The target is a CBS domain-containing protein from Nitrospirota.

Target sequence: MIPVKRVMARNLVTVDKQVTVQEVAKLMGSKEVGSVLVLDKDSGEIAGIVTERDIVKKVVAKGVDGSSYLVKGIMSSPLLTIDSSKTIFEAGDFMDQKKVRHLAVTESGKVVGVISIRDLINPSQYDEEAW

Starting binder: SPSIRELFKRQFEKYQRILIKAENGGKIPEEFREFIIEFLIEFLEYDKRKKKEEEEEEKGGGDDDNQ

The predicted pose of the binder on its target:
């Protein structure tokens, strides 16, 4: 059994729901990540996720001014999650079913990681280059 | 764009080549070898299940659509 927790990214990158899309894009660049979790500071919950694809499709392609448009307006909500004990193949099926390329990973209902298609298919810690 | 199943299959083939290379004079860490073997076995079970699901969808969908 190869559970998602063996290959997931544990370094969570978050923004508050009231930051701009431009701020999110800058953070993606500086942190070198393709997705960011969106925090609702009022509830303390992870309210959604935004990806580079979301920015292209919902902002750039539609001519929206990302310097003033808030991330909560384009995030994927409710957050799609998978338990950390599910297998990489179960996660793949879920991504395919939901037509998404990223999932938040939970342990006991709490978000503890993020997993992408790349993490499922070609985990960096189990690549010839790592040894 | 390739399906997730096809991406897993490409990785399966890559891991097979890594094991063959290791047998021919290379070494890999035991944990990495164990992970690769585990991946190969689990992929075969996954792929067999996906083939069965596709066969069942073709039968059900075809019959229903023709009715």
């Amino acid at each position: 059994m190869i559970p998602v927790k063996r290959v997931m990214a544990r370094n969570l990158v978050t923004v508050d729901k009231q930051v701009t899309v431009q701020e999110v894009a800058k953070l993606m660049g500086s942190k070198e990540v393709g997705s960011v979790l969106v925090l609702d500071k009022d509830s303390g919950e992870i309210a959604g996720i935004v990806t580079e694809r979301d920015i292209v499709k919902k902002v750039v392609a539609k001519g929206v001014d990302g310097s003033s448009y808030l991330v909560k307006g384009i995030m994927s909500s409710p957050l799609l999650t998978i338990d950390s004990s599910k297998t990489i193949f179960e996660a793949g099926d879920f991504m395919d079913q939901k037509k998404v390329r990223h999932l938040a990973v939970t342990e006991s209902g709490k978000v503890v990681g993020v997993i992408s298609i790349r993490d499922l298919i070609n985990p960096s810690q189990y690549d010839e280059e790592a040894w | 764009s390739p399906s997730i199943r096809e991406l897993f299959k490409r990785q399966f083939e890559k891991y097979q080549r890594i094991l063959i290379k290791a047998e021919n004079g290379g070494k890999i860490p035991e944990e990495f070898r164990e992970f690769i073997i585990e991946f190969l076995i689990e992929f075969l079970e996954y792929d067999k299940r996906k083939k069965k699901e596709e066969e069942e969808e073709e039968k059900g969908g075809g019959d229903d659509d023709n009715q």

All structures and binding outcomes here are computed, not measured.

Q: What does I4K, in the binder's first helix, do?

A: It gives a predicted loss. I4 lies against target G92, M95, D96 and I117. Lysine keeps those neighbors and adds a salt bridge and a backbone hydrogen bond to D96, while binder Q11 loses target N122. The bridge may not repay the cost of placing a charge beside nonpolar groups. The starting binder remains the working design.

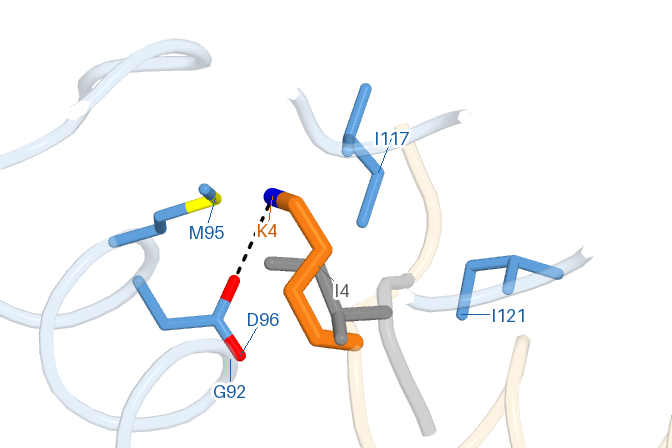
I4K near target M95, D96 and I117, with the old side chain gray, the new one orange and target residues blue. Each close-up shows one of several predicted models, with close polar atoms joined by dashes; the text goes by what most predictions agree on, which may be fewer bonds.

Q: How does F8L/F32L, one change in each helix, fare?

A: The result is a predicted loss. F8 nestles among target I88, F89, L120 and I121, whereas leucine reaches only F89 and I121. L32 keeps target Y126 and W131 but gives up D127 and E128. An underfilled hydrophobic patch around position 8 is a plausible cause, though the changes are not separated here.

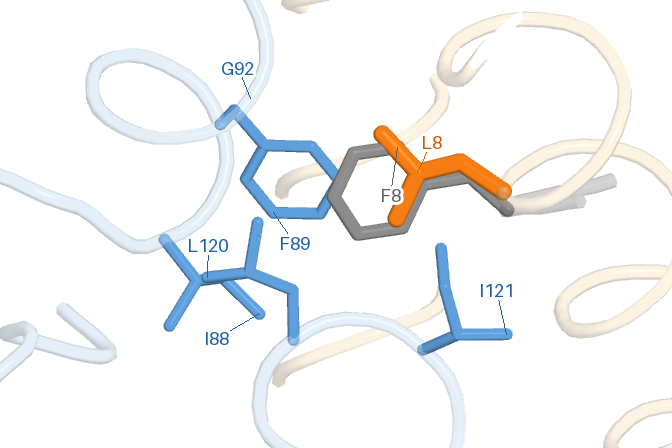
F8L among target I88, F89, L120 and I121.

Q: What about Y46L, in the second helix?

A: A large predicted loss follows. Y46 rests on target F89, and with leucine the binder has no reliable modelled placement. There are no new contacts to interpret, but leucine may be a poor substitute for a broad aromatic ring against F89.

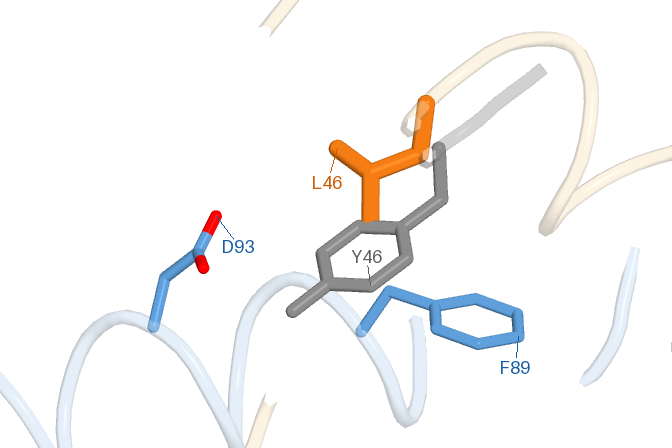
Y46L beside target F89 and D93.

Q: And E42I/Y46S, a helical turn apart?

A: This variant brings a large predicted loss. Both original residues touch target F89, and E42 also hydrogen-bonds to the backbone of target M1 and I2. Isoleucine cannot make those bonds and serine has no ring, but the modelled complex is too uncertain to show which matters.

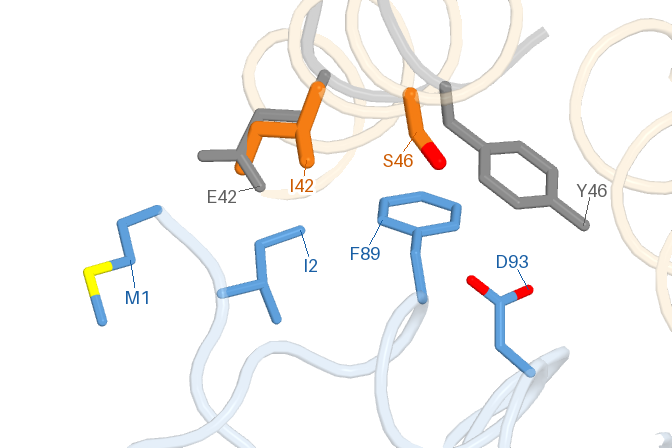
E42I/Y46S near target M1, I2, F89 and D93.

Q: What happens with E38S/Y46E in the second helix?

A: The pair produces a predicted loss. S38 still touches target I2 but lacks E38's salt bridge to target R6, which binder E34 takes up. E46 stays on target F89 yet brings a negative charge near target D93, and binder R49 loses its bridge to D93. Repulsion could contribute, as could the missing ring.

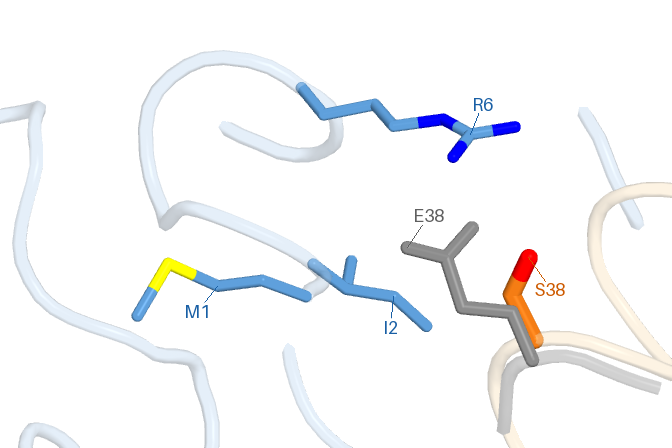
E38S beside target M1, I2 and R6.

Q: How does the first helix take I4T?

A: Predicted binding is about the same. Threonine retains target G92, D96 and I117, loses M95, and hydrogen-bonds to D96 and the backbone of G92. Branched and uncharged like isoleucine, it seems to trade some packing for polar bonds evenly. The working design keeps I4.

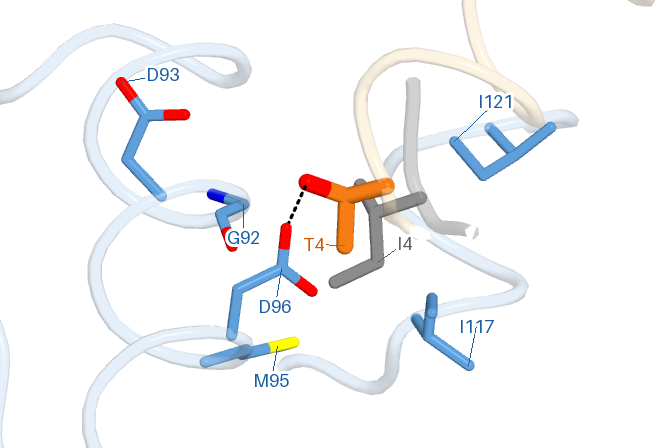
I4T near target G92, M95, D96 and I117.

Q: What comes of F32L/F35Y, both in the second helix?

A: A predicted gain, and this variant becomes the working design. L32 lies against target Y126, E128 and W131, no longer touching D127. Y35 keeps the old ring's contacts with target I2, P123 and Y126, but not R6. Elsewhere, binder Y46 gains packing and a hydrogen bond with target D93, while some polar contacts of the first helix disappear. The contacts offer no clear explanation, and neither change can be credited alone.

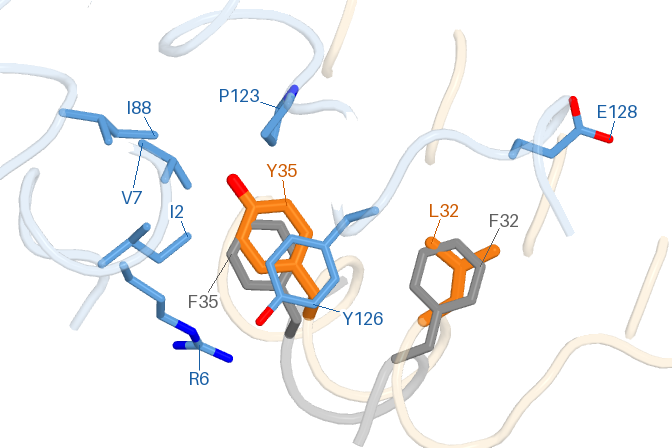
F32L/F35Y near target I2, P123, Y126 and E128.

Q: What does Y35E/F39Y do in the middle of that helix?

A: It causes a large predicted loss. Glutamate replaces Y35's packing on target I2, P123 and Y126 with a hydrogen bond to S124. Y39 keeps F39's partners, target I2, I88 and F89, and adds P123. Losing the ring at 35 may be costly, and so may putting a hydroxyl into the oily surroundings of 39.

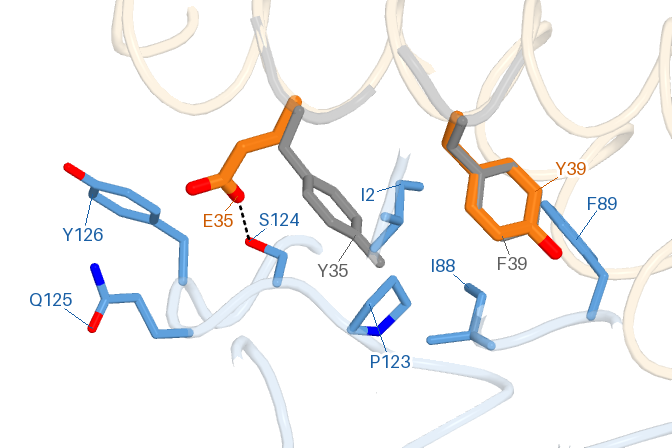
Y35E/F39Y near target I2, I88, F89, P123 and S124.

Q: How about Y15V/P29F, in the first helix and the connecting loop?

A: The outcome is a large predicted loss. Y15 only grazes target I121, N122, P123 and Y126, and valine makes no lasting contact. F29 touches target W131 as proline did, while binder Y46 loses target D93. These shifts hardly explain so large a drop. Tyrosine and the rigid proline may help hold the binder's own shape.

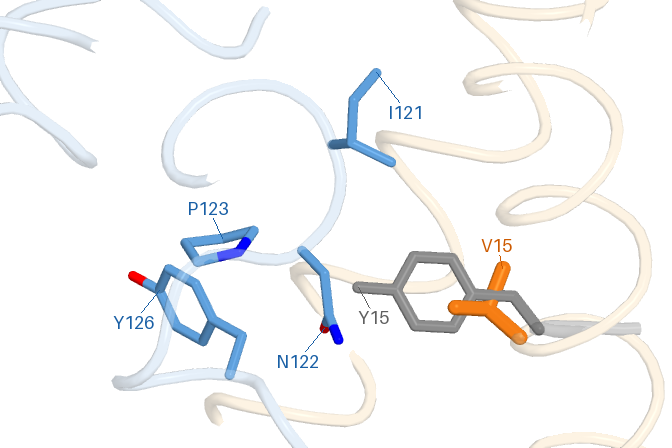
Y15V near target I121, N122, P123 and Y126.

Q: Where does L32R/Y46S, at opposite ends of the binding face of the second helix, lead?

A: To a predicted loss. Arginine stays against target E128 and hydrogen-bonds to the backbone of Y126, but gives up leucine's packing on Y126 and W131. Serine still touches target F89 but loses D93. Both changes reduce cover of the target, and either could be responsible.

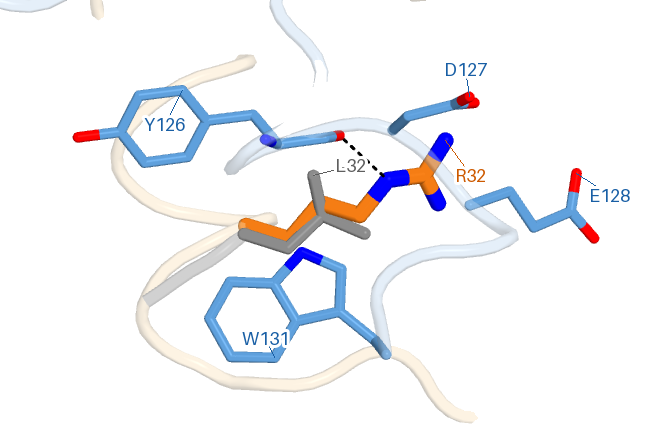
L32R beside target Y126, E128 and W131.

Q: What is the effect of E42A, in the second helix?

A: It yields a predicted gain and joins the working design. Alanine keeps the contact with target F89 while dropping glutamate's packing on M1 and hydrogen bonds to the backbone of M1 and I2. Those bonds may have been worth less than the cost of drawing a charge out of water next to F89. Alanine also favors helices.

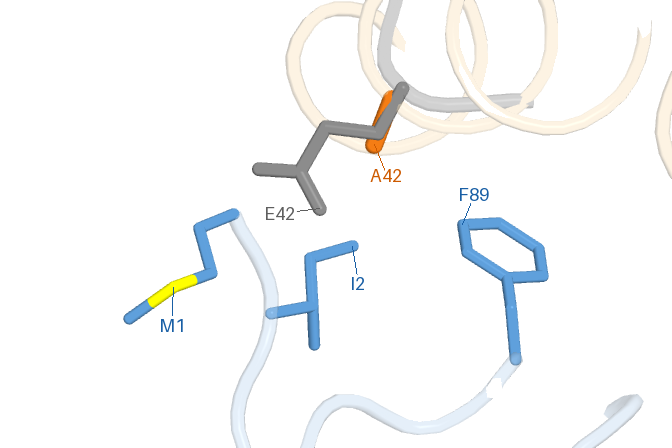
E42A near target M1, I2 and F89.

Q: How does Y35M compare with the working design?

A: It shows a predicted loss. Methionine touches target P123 and S124 but leaves I2 and Y126, and binder P29 loses target W131. With both phenylalanine and tyrosine reaching I2 and Y126, a flat ring appears to span this site better than a flexible chain.

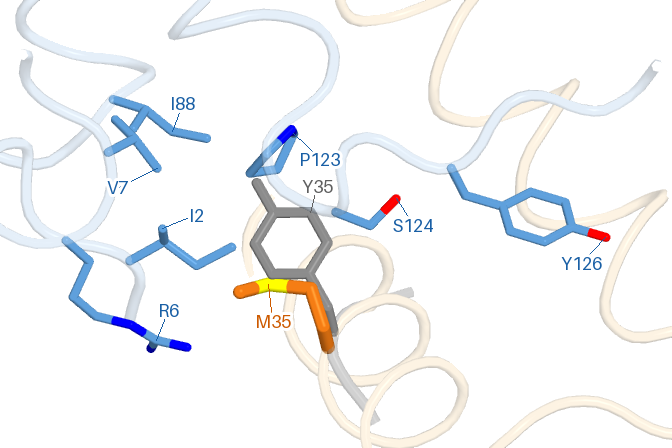
Y35M near target I2, P123, S124 and Y126.

Q: What follows from Q11G/F39H, one in each helix?

A: A large predicted loss. Q11 leans on target I121, which glycine scarcely reaches. Histidine keeps target I2 but loses F39's contacts with I88 and F89. A smaller, polar ring probably suits this hydrophobic patch poorly, and glycine may also loosen the first helix.

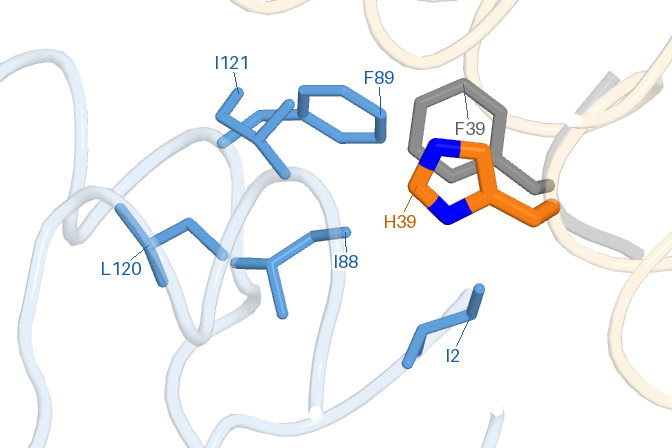
F39H near target I2, I88 and F89.

Q: And the adjacent changes A42V/F43Y?

A: Together they give a predicted loss. Both positions touch target F89 before and after, and binder E38 gains a hydrogen bond to the backbone of target M1, so the contacts do not account for the result. Valine is less comfortable in a helix than alanine, and the added hydroxyl may fit poorly.

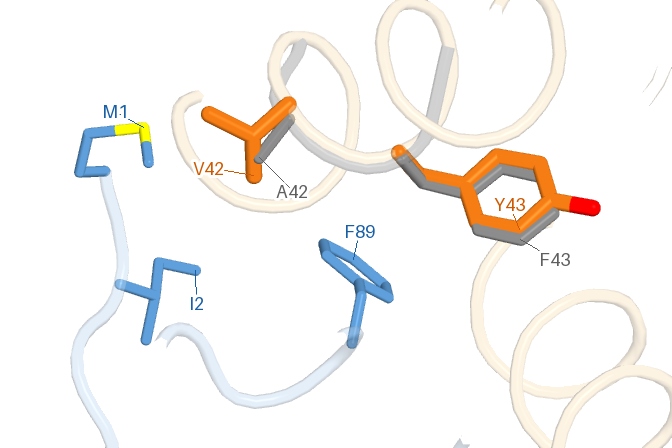
A42V/F43Y beside target M1, I2 and F89.

Q: How does Q11Y/Y46L, spanning both helices, turn out?

A: It ends in a large predicted loss. Q11 had touched target I121, and Y46 target F89 and D93, but the variant cannot be placed with confidence. Y46L alone had this effect on the starting binder, so little can be concluded about tyrosine at 11.

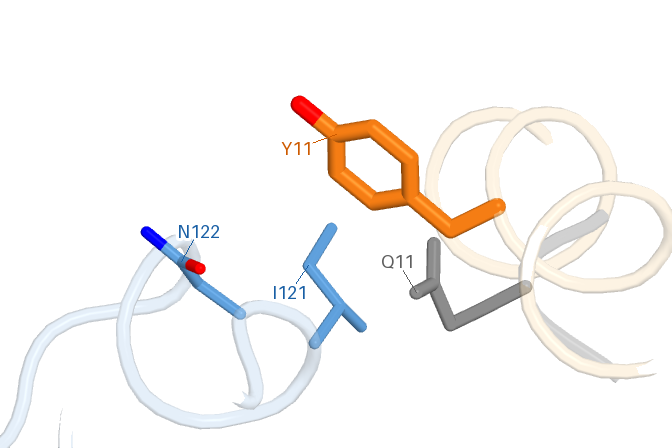
Q11Y near target I121 and N122.

Q: What does S3T, just before the first helix, do?

A: It leaves predicted binding essentially level. Serine and threonine are both small and hydroxyl-bearing, and each merely brushes target D96. The working design keeps S3.

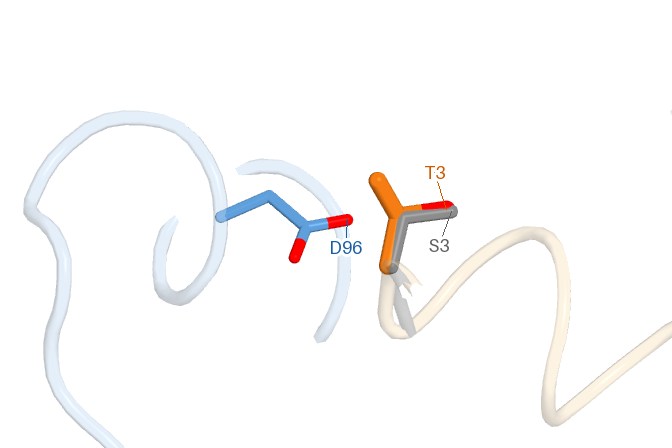
S3T near target D96.

Q: What about E31N, early in the second helix?

A: There is no appreciable predicted change. Glutamate skims target Y126 and W131, and asparagine only Y126. The charge seems to matter little at this edge of the interface, and E31 stays.

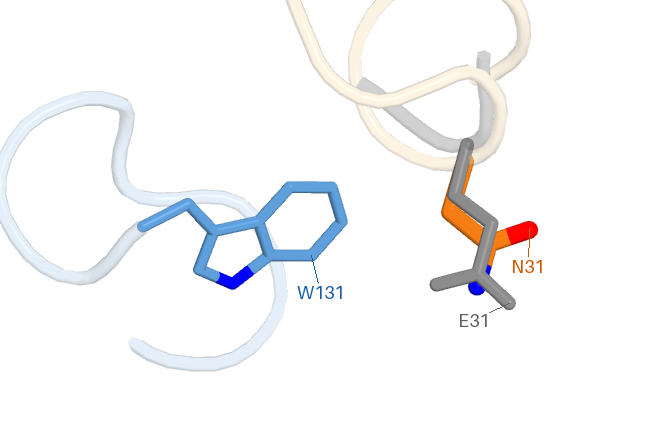
E31N near target W131.

The best design overall carries F32L/F35Y/E42A, with a predicted gain over the start and a confidently modelled interface.

Final binder: SPSIRELFKRQFEKYQRILIKAENGGKIPEELREYIIEFLIAFLEYDKRKKKEEEEEEKGGGDDDNQ

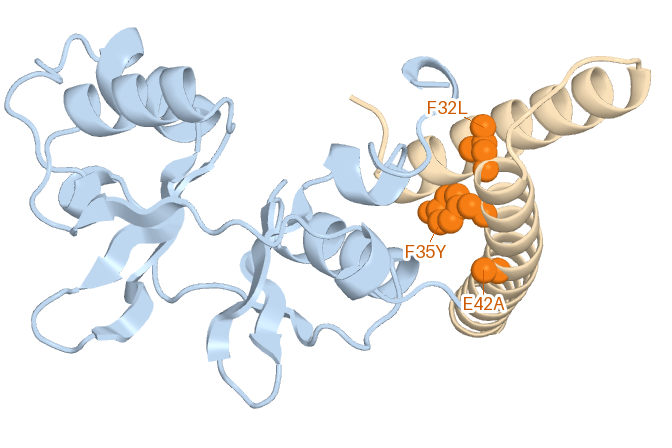
The final complex, with the target pale blue, the binder pale orange and side chains that differ from the start as orange spheres.

The predictions favor a binder that covers the target's hydrophobic surface at I2, I88, F89, L120 and I121, largely with phenylalanines at binder positions 8, 39 and 43. Replacements at these positions were tried only in paired changes, so their individual worth is inferred. Single changes give firmer support to tyrosine at 46, against target F89 and D93, and an aromatic ring at 35, across target I2, P123 and Y126. They also favor alanine over glutamate at 42, beside target F89.

Binder position 4 suits an uncharged, branched residue near target I117, either isoleucine or threonine. Leucine at 32 covers target Y126 and W131 in the best design. Around the rim, binder K14, E38 and K50 form salt bridges with target E128, R6 and D93, respectively, while binder positions 3 and 31 accept conservative changes.

The predictions argue against lysine at binder position 4, leucine at 46 and methionine at 35. More tentatively, they discourage acid near target D93, polar groups at binder position 39, and replacing binder Y15 and P29 together. On this target, extra polar bonds do not appear to make up for lost hydrophobic cover.